# A minibinder at the helix and strand edge of a fungal thioesterase domain

A phenylalanine projected from a helix at the centre of this site, with a histidine-bearing loop to one side and the edge of a β-strand to the other. The target was a thioesterase domain-containing protein from Kickxellaceae, and the binder was a 68-residue minibinder. Nothing was tested at the bench: the structures and all effects on binding were computed.

Target sequence: MTAAPEFTSPVPAEELTRRAETYHKQLLASNVKLTTPPVSRLQLVSIKPTGAKGDRVTSAFLTFTFSVENTDCNTWGTIHGGCVFTLFNAAGKIATAVVANGAKKIVSTDLTTNYLAGVPVNSTVTLEIECLRTTKSIGFLRGCIKDEKGNLAYIATQNVSFEL

Starting binder sequence: MANYTLTLTRDGKSEEFSFDEAFEKAVKELKENSGLSDEEIEQEALESIGYAAAAFPKDGERFSLARV

Structure prediction before any mutation:
């Protein structure tokens, strides 16, 4: 993850944001009854490019917030593990689209979520996801979700495939 | 059209999920209503199964999707 603290991105921040927003909107356009509603409530807070080569960003760290609603939760009133999985899946695809400009048909080829603690309904969590590297067709990501107190609740590792 | 496996690991034991009527219904709805590729459709349908399977997150549980 760690790039030098003083890192000048070869891609303007507005362009990185536009890539994220474009792909996020594409995910929402699928209008899948179960998964689109929580994905629509992911809110991008920041994009931090963390690596570059020539005129390209090669890695980036994204932060989202997400407000947990009743429809995201199990009968204990904590976020459903399937919803956690869905959030990582979507966030990782968005992060890949930021790094791999023009990537399309992004799908997870490996996504592993570890569950550490429950998160209650009506809380707002922070989702962090980093696209560590891409090839011409594969992306490598890691992420976590922190509860309102900043405690680690869920972690993920992920590979995606895509077309340029 | 099962290009992936879903696995829940709990207490050192793993359970793979089978494809069923819910998966097939989700696939049909997505084909009728989206411009998604076949692989994207499969992944969206698998997420609906995962919603049911990982209802109560517990310390040490792991939930995985992997391409076969």
């Amino acid at each position: 993850m760690t790039a030098a603290p003083e890192f000048t991105s070869p891609v303007p921040a507005e362009e990185l944001t536009r890539r994220a927003e474009t792909y996020h909107k594409q995910l929402l356009a699928s209008n899948v009854k179960l998964t689109t509603p929580p994905v629509s409530r992911l809110q991008l807070v920041s994009i931090k490019p963390t690596g570059a080569k020539g005129d390209r960003v090669t890695s980036a760290f994204l932060t989202f917030t997400f407000s947990v609603e009743n429809t995201d939760c199990n009968t204990w009133g904590t976020i459903h593990g399937g919803c956690v999985f869905t959030l990582f899946n979507a966030a990782g695809k968005i992060a890949t689209a930021v790094v791999a400009n023009g990537a399309k048909k992004i799908v997870s080829t490996d996504l592993t979520t570890n569950y550490l603690a429950g998160v209650p309904v009506n809380s707002t969590v922070t989702l962090e996801i980093e696209c560590l590297r891409t090839t011409k067709s594969i992306g490598f990501l890691r992420g976590c979700i922190k509860d309102e107190k900043g405690n680690l609740a869920y972690i993920a590792t992920q590979n995606v495939s895509f077309e340029l | 059209m099962a290009n992936y496996t879903l696995t829940l690991t709990r207490d050192g034991k793993s359970e793979e999920f089978s494809f069923d009527e819910a998966f097939e219904k989700a696939v049909k709805e997505l084909k009728e209503n989206s411009g998604l590729s076949d692989e994207e459709i499969e992944q969206e349908a698998l997420e609906s199964i995962g919603y049911a399977a990982a209802a109560f997150p517990k310390d040490g549980e792991r939930f995985s999707l992997a391409r076969v």

The binder's second helix lay across the target from V107 past F85 to G81. A loop then passed the target's H80 and W76, and the binder's third strand paired with the target backbone from Y115 to T109. Each trial altered the current lead, initially this starting design. Replacement positions always refer to the binder.

## The helix face and the paired strand

In trial 1, E to M at position 47 with R to E at position 62 was predicted to favor binding, and the variant became the current lead. Methionine gave up glutamate's hydrogen bond to target N89 but still lay against N89 and F85, plausibly a better match for an aromatic neighbour. Binder E62 added a hydrogen bond to target N114. Either replacement could have supplied the gain.

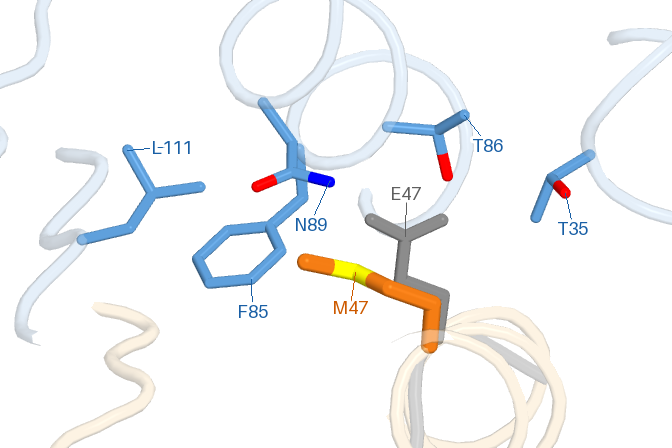
E to M at position 47 near target F85 and N89, with the old side chain gray, the new one orange and target residues blue, as in all close-ups. Here and below, any dashes link polar atoms that lie close in one sampled model; only those that persist from model to model count as bonds in the text.

The trial 2 binder, bearing Q to E at position 43, A to K at position 54 and F to V at position 63, underperformed the current lead in the prediction. Binder E43 gained a salt bridge with target K93, and the smaller V63 still reached target F85 and Y115. Binder K54, however, lost alanine's backbone hydrogen bond to target G81, perhaps for lack of room.

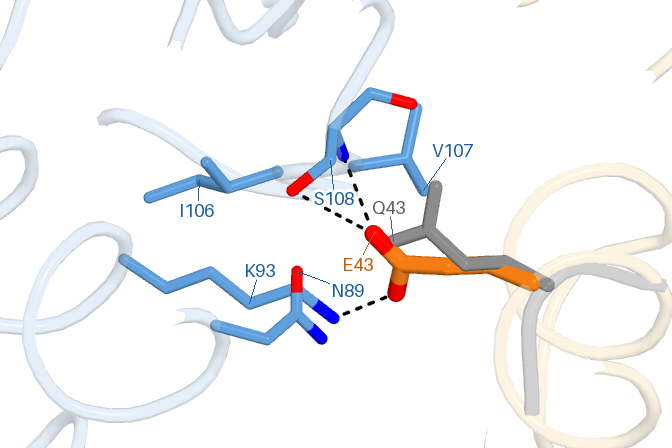
Q to E at position 43, with target K93, V107 and S108.

The trial 3 variant, with E to R at position 40, E to Y at position 62 and S to A at position 64, was predicted to be a far worse binder. The original residues had touched target K105, V107, T112 and N114. Arginine near K105 might have been repelled, but the complex could not be modelled reliably, leaving the cause open.

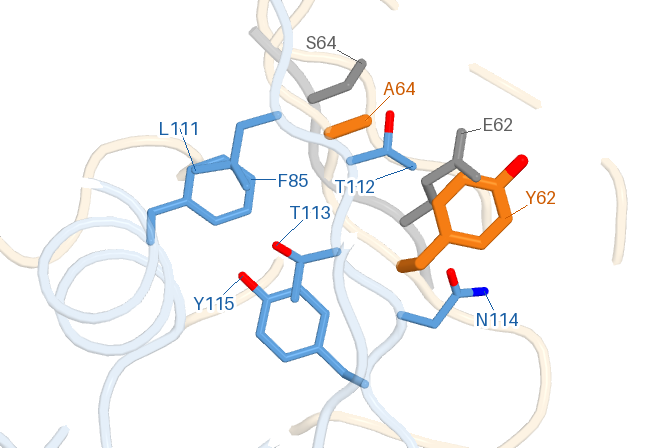
E to Y at position 62 and S to A at position 64, with target T112 and N114.

## The loop and the contacts near the target's S108

In trial 4, A to Q at position 55 with P to I at position 57 greatly strengthened predicted binding, and both were carried forward. Binder Q55 stayed against target H80 and I57 against Y115, while D59 newly reached target A117. Backbone hydrogen bonds to target N74 and G81 disappeared. Removing proline may have let the loop settle differently, but the contacts did not explain so large a gain.

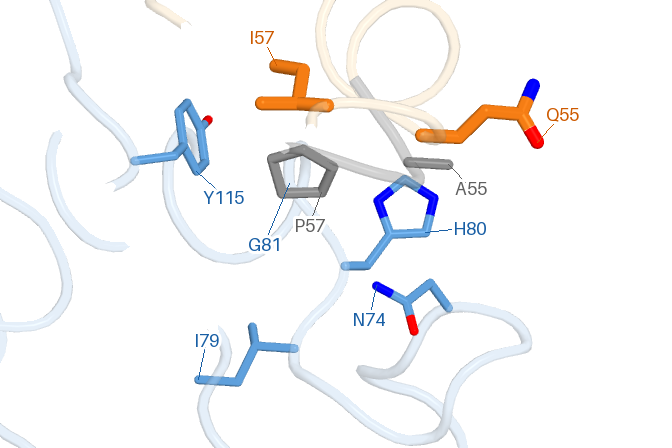
A to Q at position 55 and P to I at position 57, with target H80, G81 and Y115.

Trial 5 combined S to N at position 37 with L to Y at position 65, which disfavored binding in the model. Binder N37 lost serine's contact with target K105. Tyrosine formed hydrogen bonds to target N89 and S108 but abandoned leucine's contact with F85, possibly a poor exchange for nonpolar packing.

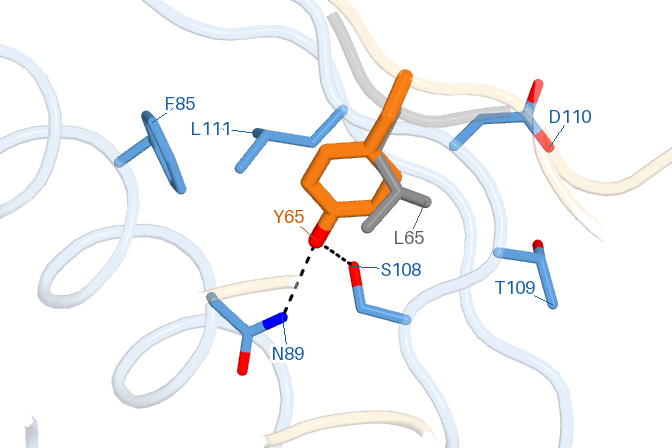
L to Y at position 65, with target F85, N89 and S108.

The trial 6 binder, bearing D to P at position 59 and F to L at position 63, was predicted to perform like the current lead, which was retained. Proline touched target L116 and A117 as aspartate had. Leucine preserved the contact with target F85 and the backbone pairing with T113, and binder L6 now met F85 as well.

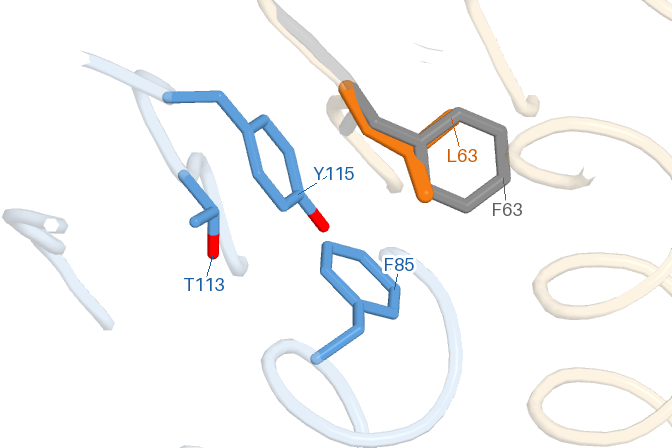
F to L at position 63, with target F85, T113 and Y115.

With Q to H at position 43 and F to L at position 63, the trial 7 variant was a far worse binder by prediction. Histidine kept glutamine's contacts with target V107 and S108 and added a hydrogen bond to N89, while leucine behaved as before. Trial 6 cast suspicion on the histidine, although its contacts revealed no defect.

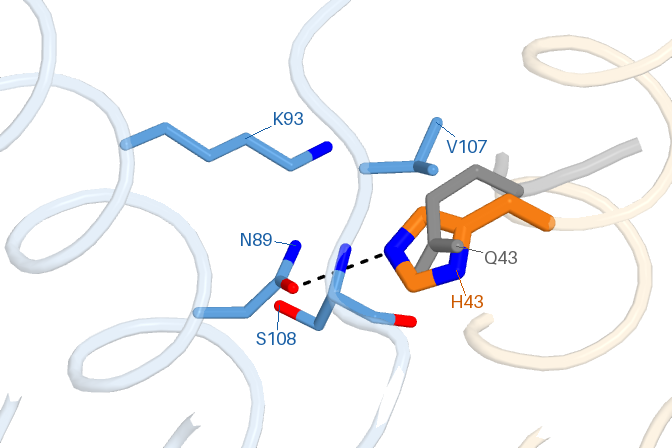
Q to H at position 43, with target N89, V107 and S108.

In trial 8, E to Q at position 39 with L to M at position 65 left predicted binding essentially unchanged, and neither was kept. Glutamine removed a like-charge approach to target E163 and rested against V107. Methionine retained leucine's contact with target F85, consistent with that spot accepting a flexible nonpolar chain.

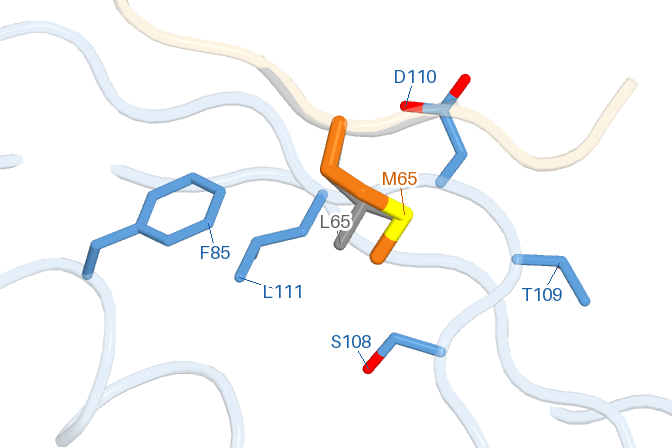
L to M at position 65, with target F85, S108 and L111.

In trial 9, Q to D at position 43 with D to P at position 59 was computed to disfavor binding. Proline again preserved its position's contacts. The shorter aspartate formed a salt bridge with target K93 but lost the hydrogen bond to the S108 backbone, and binder R67 lost its bond to target S161. The new charge pair apparently did not compensate.

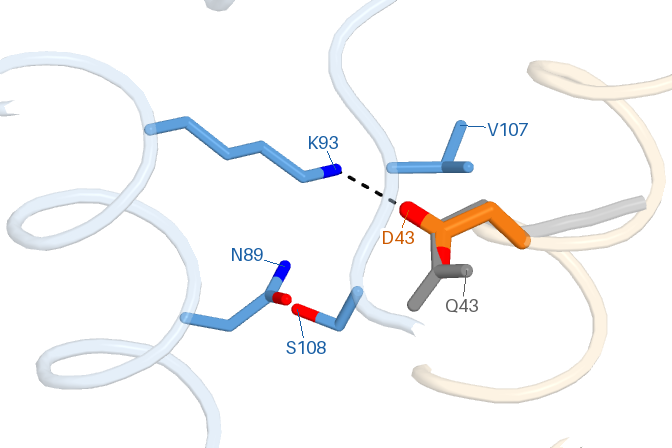
Q to D at position 43, with target K93, V107 and S108.

The trial 10 binder, bearing A to L at position 66 and R to I at position 67, was predicted to underperform the current lead by a wide margin. Binder A66 had only grazed the target, whereas R67 had paired with the target's T109 backbone and hydrogen-bonded to S161. Isoleucine's side chain could not supply the latter bond, but no dependable arrangement emerged to confirm that explanation.

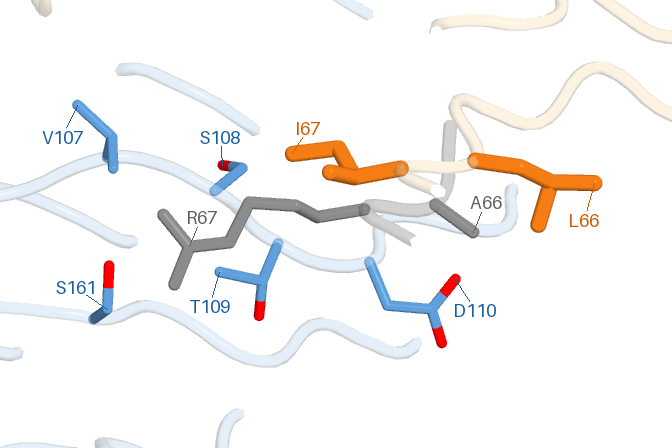
A to L at position 66 and R to I at position 67, with target T109, D110 and S161.

## The target's histidine loop and the neighbouring strand

The trial 11 variant, with A to G at position 54, Q to Y at position 55 and D to P at position 59, was a better predicted binder and became the current lead. Glycine formed backbone hydrogen bonds with target G81 and G82, suggesting that losing the methyl group allowed a closer approach. Tyrosine lay against target N74 and H80 and bonded to the C73 backbone, while binder Y51 gained a hydrogen bond to H80. Proline kept aspartate's contacts. No single replacement could be credited.

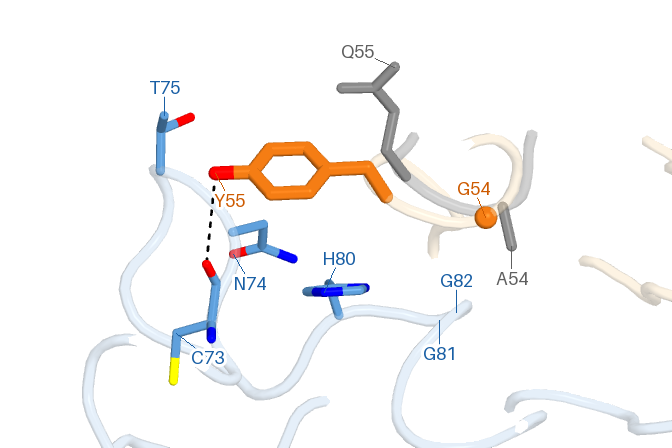
A to G at position 54 and Q to Y at position 55, with target C73, H80, G81 and G82.

In trial 12, F to R at position 56 with S to V at position 64 weakened predicted binding. Phenylalanine had rested against target W76, which arginine only brushed, so lost aromatic packing was a plausible cause. Valine still touched target T112, although neighbouring binder L65 lost side-chain contact with target D110 and L111.

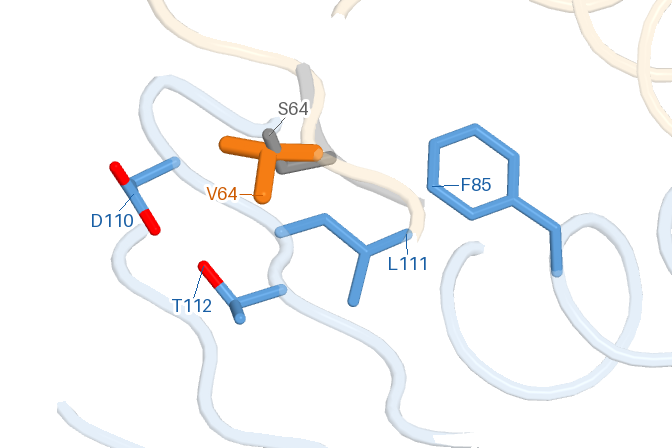
S to V at position 64, with target D110, L111 and T112.

Trial 13 brought together Q to D at position 43, Y to A at position 55 and E to D at position 61, which disfavored binding in the model. Binder D43 paired with target K93 and this time kept the S108 backbone bond, while D61 stayed paired with target Y115. Alanine scarcely reached target H80, and the hydrogen bonds from binder Y51 and G54 vanished, suggesting that the ring at position 55 had helped seat this region.

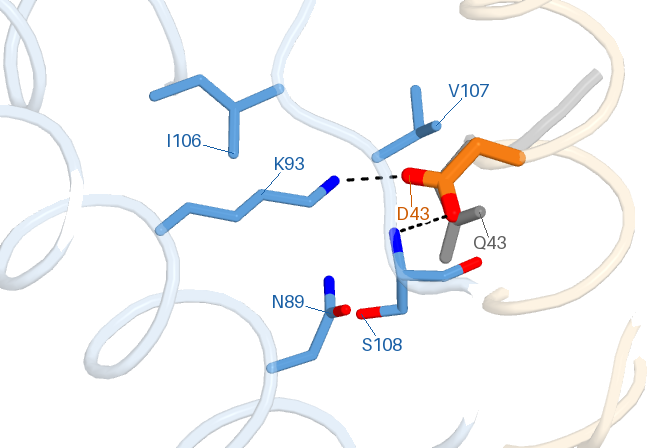
Q to D at position 43, with target K93, V107 and S108.

The trial 14 binder, bearing E to D at position 61 and F to L at position 63, fell far short of the current lead in the prediction. Both residues kept their contacts with the target. Farther away, binder Y51 lost its hydrogen bond to target H80, and G54 its bond to G82. Since leucine had been tolerated in trial 6, the cost may have come from the aspartate or depended on the altered loop.

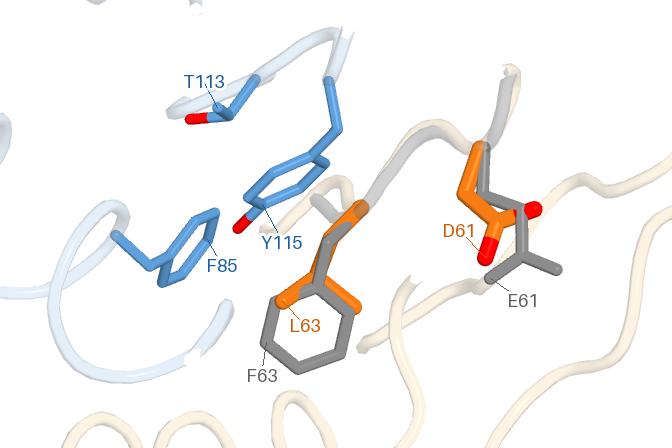
E to D at position 61 and F to L at position 63, with target F85, T113 and Y115.

With E to Q at position 40, Y to L at position 51 and Y to E at position 55, the trial 15 variant was predicted to be a far worse binder. Glutamine still touched target K105. Leucine retained target L34, G82 and C83 but lost T35 and H80, and binder E55 traded the bond to target C73 for a backbone bond to N74. Removing both rings beside H80 was the likeliest cause.

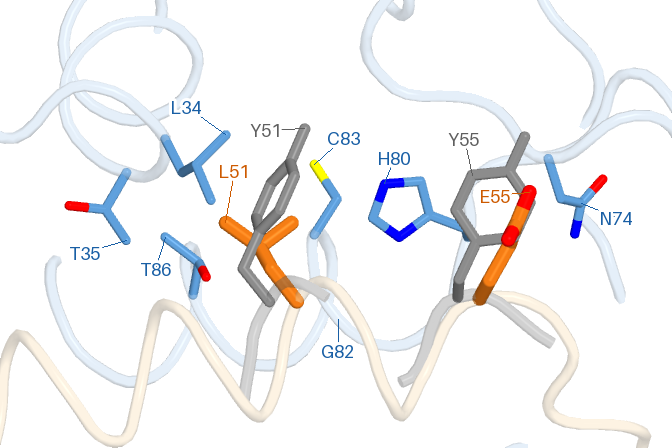
Y to L at position 51 and Y to E at position 55, with target L34, N74 and H80.

In trial 16, Y to F at position 4 with Q to E at position 43 weakened predicted binding. Binder Y4 had only skimmed target V107 and S108, and phenylalanine made no lasting contact. Glutamate engaged target N89 and K93 but lost the S108 backbone bond, for which its carboxylate, unlike glutamine's amide, could offer no donor.

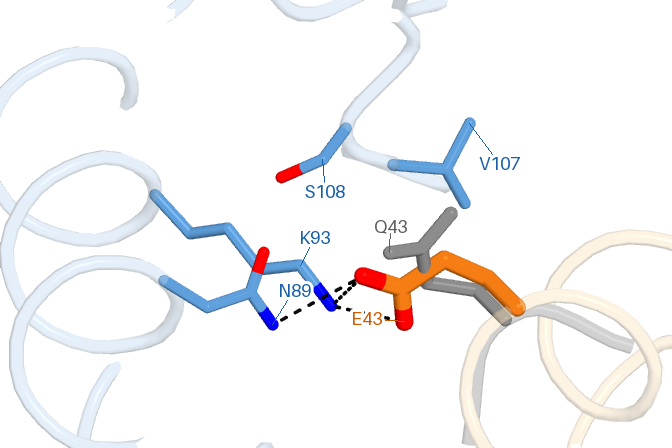
Q to E at position 43, with target N89, K93 and S108.

## The assembled interface

The trial 11 design was the best overall, with a confidently modelled interface and far better predicted binding than the start. It carried M47, G54, Y55, I57, P59 and E62.

Final binder sequence: MANYTLTLTRDGKSEEFSFDEAFEKAVKELKENSGLSDEEIEQEALMSIGYAAGYFIKPGEEFSLARV

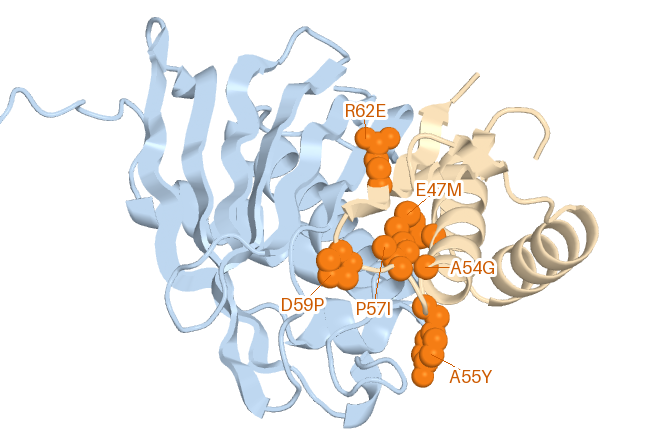
The final complex, with the target pale blue, the binder pale orange and side chains differing from the start as orange spheres.

Because every replacement had companions, the preferences remained inferences. The predictions favored nonpolar side chains around target F85, supplied by binder M47, F63 and L65. Near target H80 they favored tyrosines at binder positions 51 and 55, with glycine at 54 against target G81 and G82. In the binder's loop, they favored phenylalanine at 56 beside target W76 and isoleucine at 57 beside Y115. Along the target's strand, they favored continuous backbone pairing, flanked by the neutral amide of binder Q43 at target S108 and the long polar chain of binder R67 at S161.

The predictions argued against acids or histidine at position 43, even with a salt bridge or extra hydrogen bond, and against lysine at 54, tyrosine at 65 and removal of the aromatic rings at 51, 55 and 56. Leucine at 63 was a risk, tolerated in only one setting.